The starting design was an 80-residue helical minibinder, rich in charged residues, directed at a HepT-like domain-containing protein from Chloroflexota. It had no reliably predicted position on that target, so no contacts could be assigned to it.

Target sequence: MIPRYQVYREKIATEFASIRRAADKARQAFQNSKRGGQDESFYLDSAALNAYGFYTGVERLFEWLTREFDEAVPGGSAWHCELLERMTIAVPDVRPAVIRVTTRDALEEYLRFRHIVRNSCACEFESGRIADLVNSLPQVLQDLEADLEKFREFLNAAKRADESPEQ

Starting binder sequence: DDEKEEFFEDFFKLLLEMAGDAYDKGKINKEEYKEYQDRLKNLKKKINEVMSGDDDDDSDEILRELLKELVEILKELLRA

Modelled complex:
């Protein structure tokens, strides 16, 4: 295996574990909010902020992948959307697509939520908005995990290419 | 109560990581990064003081105001 690609495979696994932990905390906080009582608003805030933390973790991983494989990082006011779009595009002779379009579409719901958090009053998140995001997390995680495993397989195959000359 | 303490610790960690990332990317300078660190340290002290005192309606209102300040830091870092 190319030594830096083994490091990349481990980095992806480590970062995904952190992403999963944020999603798990969001789900647990939302479950706690369903019990009602005086702490309901606090648990809704916790669920919202952990769901945001999930997305921040995904974005950080994708920015890192862009730096390692692509020469230019997206800039300008639309860079968040451009980053997600870039992850669906294969770069010839460099890398395959990192995620499927359906995974990108699901992640865009969390990017939209990021904008809502940025513009909202603190501690005023509505249960219905949070429920939709949190209930989608298990499927988004499963889809993201599958996509990242395919990318990690590409990195492993590059190891085998180094050991066997291509015809 | 323990869950509230864990939440604030996680939120501080998230905000410190975001401030560090903004500094590493050149979106904020060293002085701005230090100011975020100092603001977060100060808010952490205030929150810990309120949480170590008596649980009452006044304590909950103070924590809510301190959470608003944390959310303002989040909004600032999101603009970067």
């Amino acid at each position: 295996m190319i030594p830096r690609y083994q490091v990349y495979r481990e980095k992806i696994a480590t970062e995904f574990a952190s992403i999963r932990r944020a999603a798990d905390k969001a789900r647990q906080a939302f479950q706690n909010s369903k019990r009602g009582g005086q702490d309901e608003s606090f648990y809704l805030d916790s669920a919202a902020l952990n769901a945001y933390g999930f997305y921040t973790g995904v974005e950080r991983l994708f920015e890192w992948l862009t730096r390692e494989f692509d020469e230019a990082v997206p800039g300008g006011s639309a860079w968040h959307c451009e980053l997600l779009e870039r992850m669906t595009i294969a770069v010839p002779d460099v890398r395959p697509a990192v995620i499927r379009v359906t995974t990108r579409d699901a992640l865009e719901e969390y990017l939209r939520f990021r904008h809502i958090v940025r513009n909202s009053c603190a501690c005023e998140f509505e249960s219905g908005r949070i429920a939709d995001l949190v209930n989608s997390l298990p499927q988004v995680l499963q889809d993201l995990e599958a996509d990242l495993e395919k990318f990690r397989e590409f990195l492993n195959a590059a190891k085998r290419a180094d050991e066997s000359p291509e015809q | 109560d323990d869950e509230k303490e864990e939440f604030f610790e996680d939120f501080f960690k998230l905000l410190l990581e975001m401030a560090g990332d903004a500094y590493d990317k050149g979106k904020i300078n060293k002085e701005e990064y230090k100011e975020y660190q100092d603001r977060l340290k100060n808010l952490k002290k205030k929150i810990n003081e309120v949480m170590s005192g008596d649980d009452d309606d006044d304590s909950d209102e103070i924590l809510r105001e301190l959470l608003k300040e944390l959310v303002e830091i989040l909004k600032e870092l999101l603009r970067a």

All structures and outcomes described here were computed, and none was measured in an experiment. Each mutant was compared with the parent sequence, meaning the best design up to that point. Substitutions always refer to the binder.

## Mutant 1: F7P+R64H

F7P+R64H gave a predicted loss of affinity. Neither parent nor mutant had a dependable binding mode, so contacts could not explain the loss. Proline lacks a backbone amide hydrogen and may have disturbed helix 1, but the accompanying change in helix 3 could also have contributed.

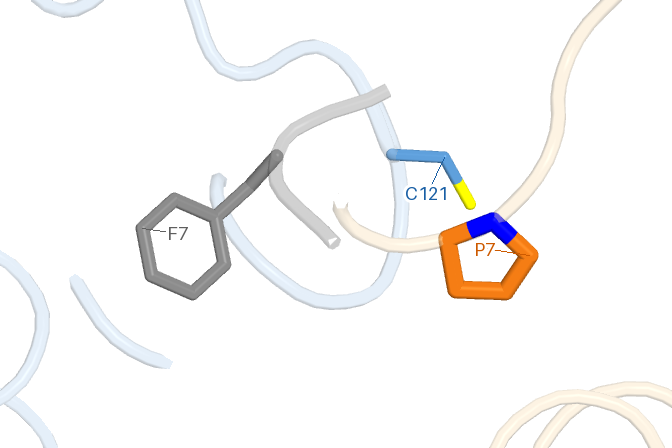
F7P near target C121, with the old binder laid onto the new pose; in the close-ups, the old side chain is gray, the new one orange and the target's residues blue. Throughout, dashed lines are the polar contacts of just the one model drawn; the text goes by what most predictions agree on, which may be fewer bonds.

## Mutant 2: L14R+K68Y

With L14R+K68Y, binding would probably be compromised. The pair replaced a hydrophobic side chain in helix 1 with a charged one, and a charged side chain in helix 3 with an aromatic one. The binder's placement remained uncertain, and the two effects could not be separated.

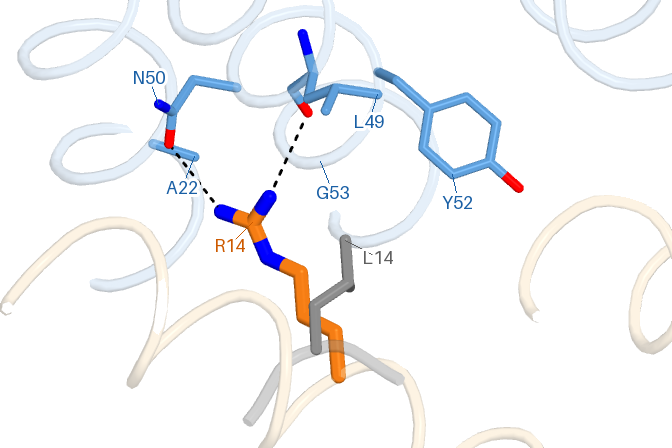
L14R with target A22, L49, N50, Y52 and G53.

## Mutant 3: K68R

Carrying K68R, the modelled complex appeared about as stable as that of the parent sequence. This conservative substitution preserved the positive charge in helix 3 and left the binder without a defined site.

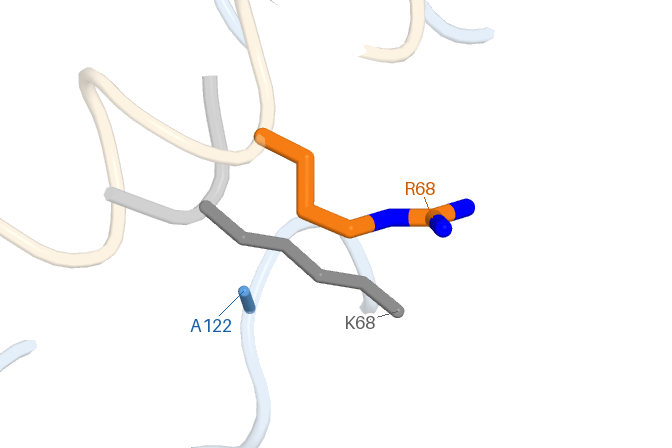
K68R beside target A122.

## Mutant 4: D57S

In the computational screen, D57S was predicted to leave binding essentially unchanged. It removed a negative charge from an aspartate-rich loop of the binder, and no convincing pose emerged.

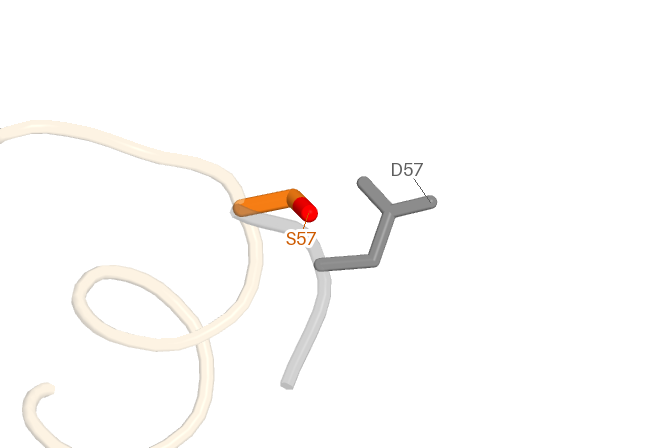
D57S, with no target residue near enough to be drawn.

## Mutant 5: E3Q+R64K

For E3Q+R64K, predicted affinity was on a par with that of the parent sequence. One substitution neutralized an acid at the start of helix 1, and the other exchanged basic residues in helix 3. The binder's orientation stayed unresolved.

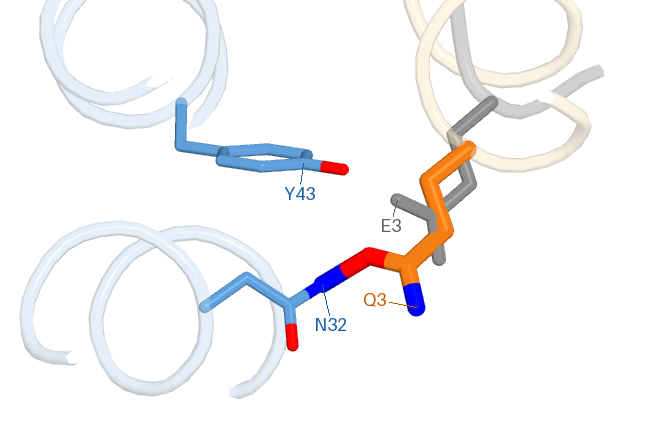
E3Q with target N32 and Y43.

## Mutant 6: K68Q+L74I

If K68Q+L74I were introduced, binding would be expected to suffer. Helix 3 lost a positive charge and acquired a β-branched residue, which generally suits a helix less well than leucine. Either might have mattered, but there was no trustworthy interface from which to judge.

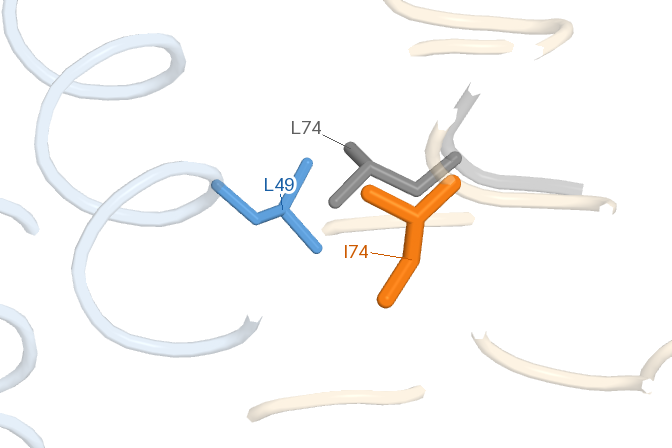
L74I near target L49, with the old binder laid onto the new pose.

## Mutant 7: D54P+K75F

With D54P+K75F, the computed complex looked less stable than that of the parent sequence. Proline restricted the backbone of the binder's acidic loop, while phenylalanine replaced a charge in helix 3 with a hydrophobic ring. Without a settled pose, the cause remained unknown.

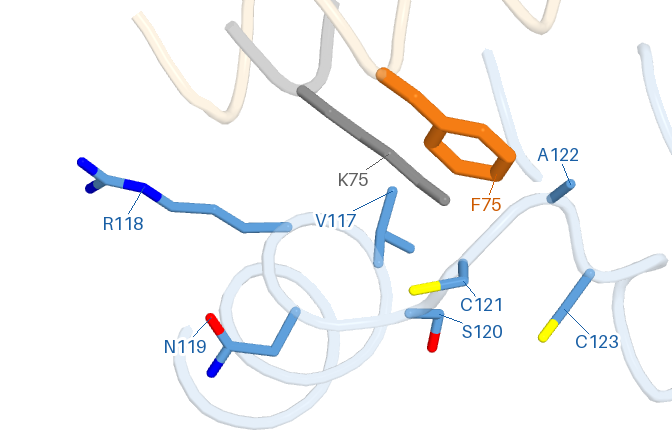
K75F with the target segment from V117 to C123.

## Mutant 8: K25Y+K27M

K25Y+K27M was predicted to make little difference to binding. Replacing these lysines, at the end of the binder's helix 1 and in the following loop, added hydrophobic surface but did not establish a clear binding mode.

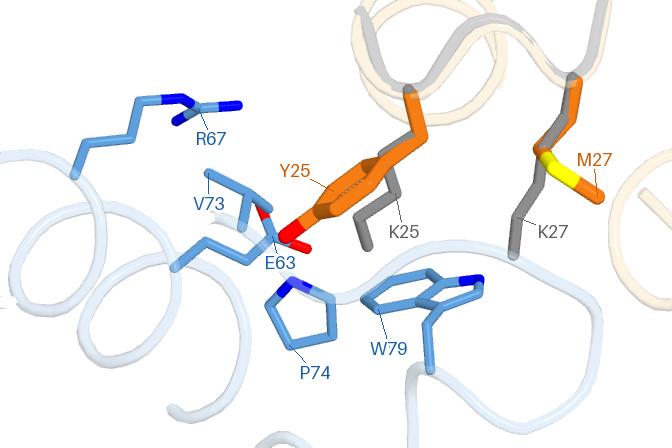
K25Y+K27M with target E63, R67, V73, P74 and W79, the old binder laid onto the new pose.

## Mutant 9: E6R+K25Y

E6R+K25Y gave roughly the same predicted affinity as the parent sequence. Here the tyrosine was paired with a charge reversal near the other end of helix 1, and the binder again could not be placed with confidence.

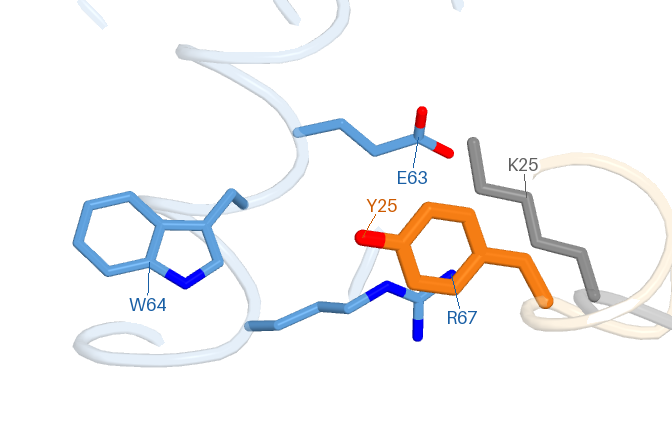
K25Y with target E63, W64 and R67.

## Mutant 10: F7D+K75E

Were F7D+K75E made, binding would probably be impaired. Both substitutions, in helices 1 and 3, made an already acidic binder more negative, and one also removed an aromatic ring. No reliable contacts were available to explain the result, and the starting design remained the parent sequence.

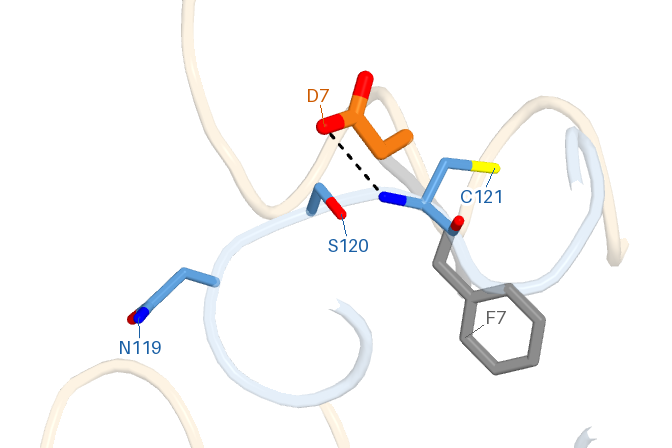
F7D near target N119, S120 and C121, with the old binder laid onto the new pose.

## Mutant 11: F7H+L67M

Carrying F7H+L67M, the modelled complex appeared far more stable than that of the parent sequence. The binder now adopted a well-defined pose. H7, in helix 1, lay against target S46 and hydrogen-bonded to it, while M67, in helix 3, packed against target F42, D45 and S46.

Both new side chains thus met the same stretch of target helix. Histidine offered a polar ring to the serine hydroxyl, and the flexible, unbranched methionine may have fitted the surface better than leucine. Neither was tested alone, so the credit belonged to the pair. This mutant became the parent sequence.

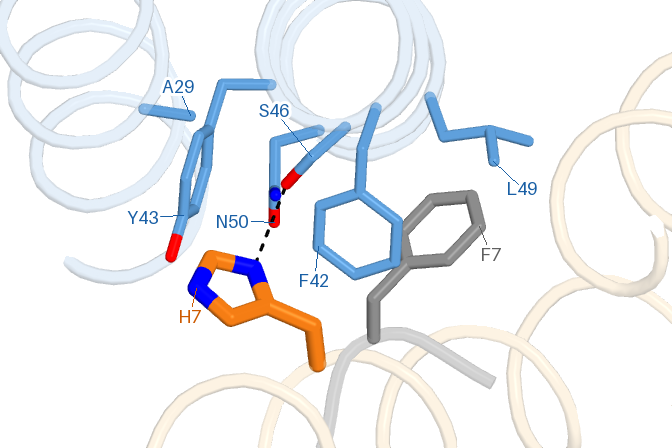
F7H with target A29, F42, Y43, S46, L49 and N50.

## Mutant 12: F11L+L78K

The screen predicted that F11L+L78K would greatly weaken binding. In the parent sequence, binder F11 rested on target S46, L49 and N50. Binder L78 packed against target Y52, R114, V117 and R118, and also made a backbone hydrogen bond with R118.

The mutant no longer had a defined pose. Leucine offered less surface than phenylalanine, and lysine brought a positive charge to a site flanked by arginines. Both were plausible causes, although their shares could not be determined.

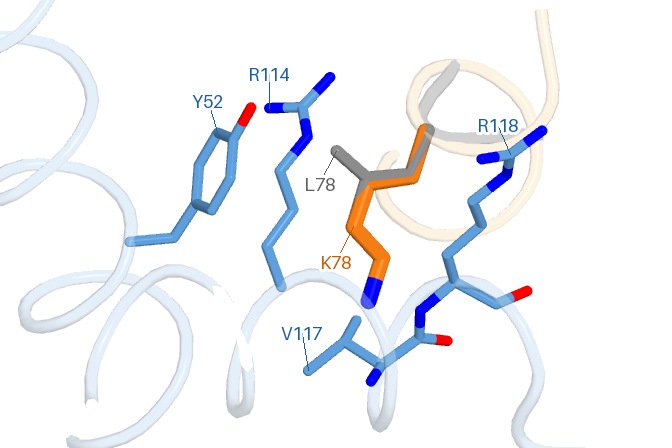
L78K with target Y52, R114, V117 and R118, the mutant laid onto the earlier design's pose.

## Mutant 13: L74Q+R79Q

L74Q+R79Q produced a large loss of predicted affinity. In helix 3 of the parent sequence, L74 had lain against target L49 and Y52, and R79 against target R118. With both changed to glutamine, the binder's placement became uncertain. A polar amide was probably a poor partner for the hydrophobic L49 and Y52 surface, though the loss of R79 may also have counted.

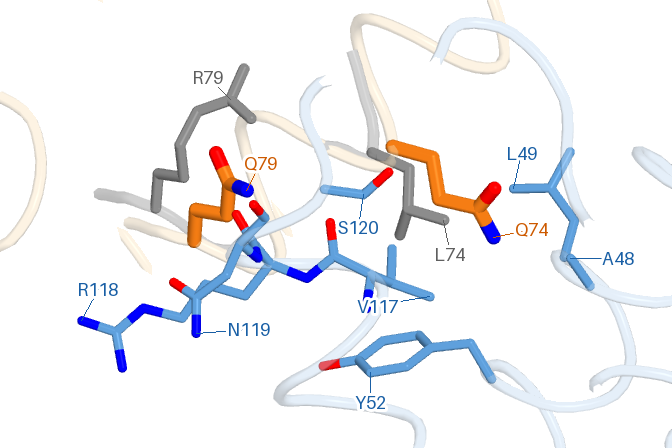
L74Q+R79Q with target A48, L49, Y52 and V117 to S120, the mutant laid onto the earlier design's pose.

## Mutant 14: D57S

If D57S were made in the current parent sequence, binding would probably be unaffected. Neither aspartate nor serine at this loop position touched the target consistently, which fitted the neutral result. The substitution was not retained.

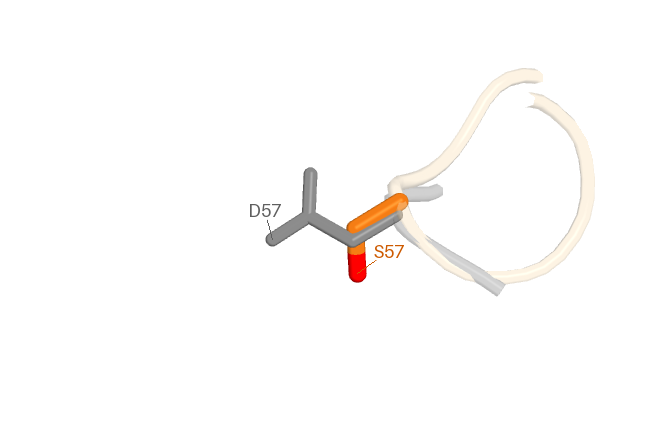
D57S, with no target residue within drawing distance.

## Mutant 15: M18E

With M18E, the computed complex appeared more stable than that of the parent sequence. Binder M18, in helix 1, had packed against target Y52. Glutamate kept that packing and added a hydrogen bond to the same tyrosine.

Tyrosine presents both a nonpolar ring and a hydroxyl, and glutamate could plausibly serve both through its methylene groups and carboxylate. As the only substitution, M18E accounted for the gain, and it was carried forward.

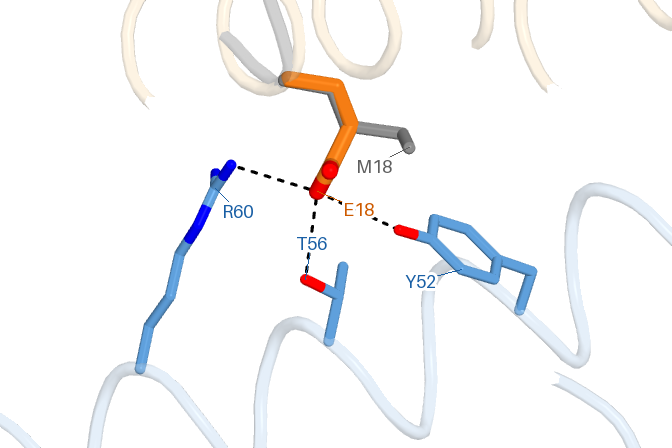
M18E with target Y52, T56 and R60.

## Mutant 16: E17W

E17W was predicted to leave binding about where it was. Binder E17, in helix 1, had formed a salt bridge with target R60, whereas tryptophan packed against T56 and R60. Elsewhere, binder E3 lost its hydrogen bond to target Y43. The new packing may have roughly offset the lost polar interactions, and the parent sequence was kept.

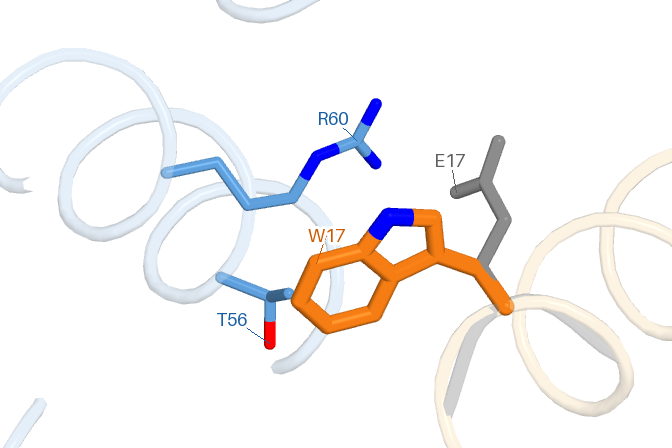
E17W with target T56 and R60.

## Mutant 17: H7I+L74M

H7I+L74M gave a gain in predicted affinity. Binder H7 had touched target A29 and S46 and hydrogen-bonded to the latter; I7 instead packed against the ring of target F42. M74 met target L49 and Y52, as leucine had. Binder L15 also came into contact with target L49, and binder E18 with target T56.

Binder E3 lost its salt bridge to target R35 and its hydrogen bond to target Y43, and binder E18 lost its hydrogen bond to target Y52. Better nonpolar packing may have outweighed these losses, but neither substitution could be credited separately. Both entered the parent sequence.

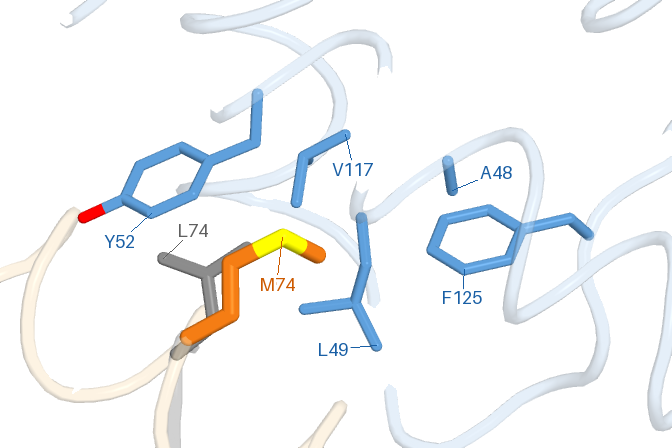
L74M with target A48, L49, Y52, V117 and F125.

## Mutant 18: K68R

With K68R in this parent sequence, binding would be expected to stay much the same. Binder K68 had hydrogen-bonded to target S41, and had packed against and formed a salt bridge with target D45. Arginine preserved the D45 interactions but exchanged the S41 bond for one to the backbone of target C123. Binder R79 also ceased to pack against target R118. Either base apparently suited D45, and lysine was retained.

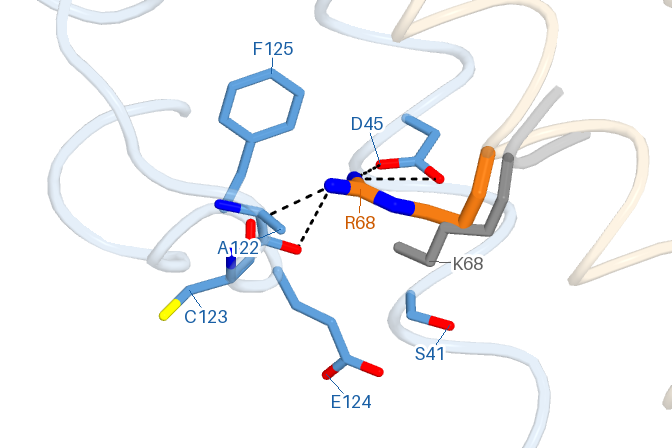
K68R with target S41, D45 and A122 to F125.

## The resulting design

The best design was mutant 17, which differed from the start by F7I+M18E+L67M+L74M. It had a confidently modelled interface and was predicted to bind far better than the starting design.

Final binder sequence: DDEKEEIFEDFFKLLLEEAGDAYDKGKINKEEYKEYQDRLKNLKKKINEVMSGDDDDDSDEILRELMKELVEIMKELLRA

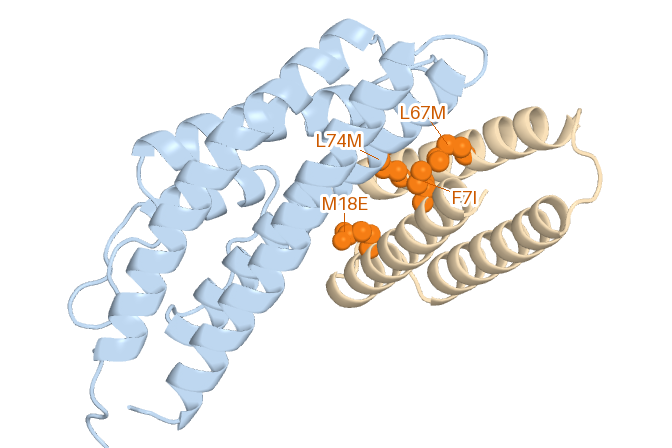
The whole final complex, with the target pale blue, the binder pale orange and the side chains that differ from the start as orange spheres.

## What the target wanted from a binder

The predictions favored two binder helices laid across target F42, S46, L49 and Y52, with hydrophobic side chains at the center. Binder I7, F8 and M67 covered target F42, while binder F11, L15, V71 and M74 gathered around target L49. Binder L14, M74 and L78 met target Y52, and L78 also reached V117 and the neighboring arginines. Position 7 accepted histidine or isoleucine alongside M67, and position 74 accepted leucine or methionine. F8, L15 and V71 were never varied, so their roles rested on the modelled structure alone.

Around this core, the predictions favored complementary charges. Glutamate at binder position 18 improved on methionine and, in the final model, hydrogen-bonded to target T56 and joined binder E17 in pairing with target R60. Lysine or arginine at position 68 suited target D45. Binder K4 and R64 paired with target D39, binder E6 and D10 with target K25, and binder K25 with target E63, although binder D21 lay close to that same acid.

The predictions argued most strongly against shrinking the core or making it polar: F11L+L78K and L74Q+R79Q each abolished the defined pose. Proline or aspartate at position 7 also appeared only in mutants with weaker predicted binding. All of these were double substitutions, so the warnings applied to the pairs. Serine at loop position 57, tryptophan at 17 and arginine at 68 were tolerated but offered no predicted advantage.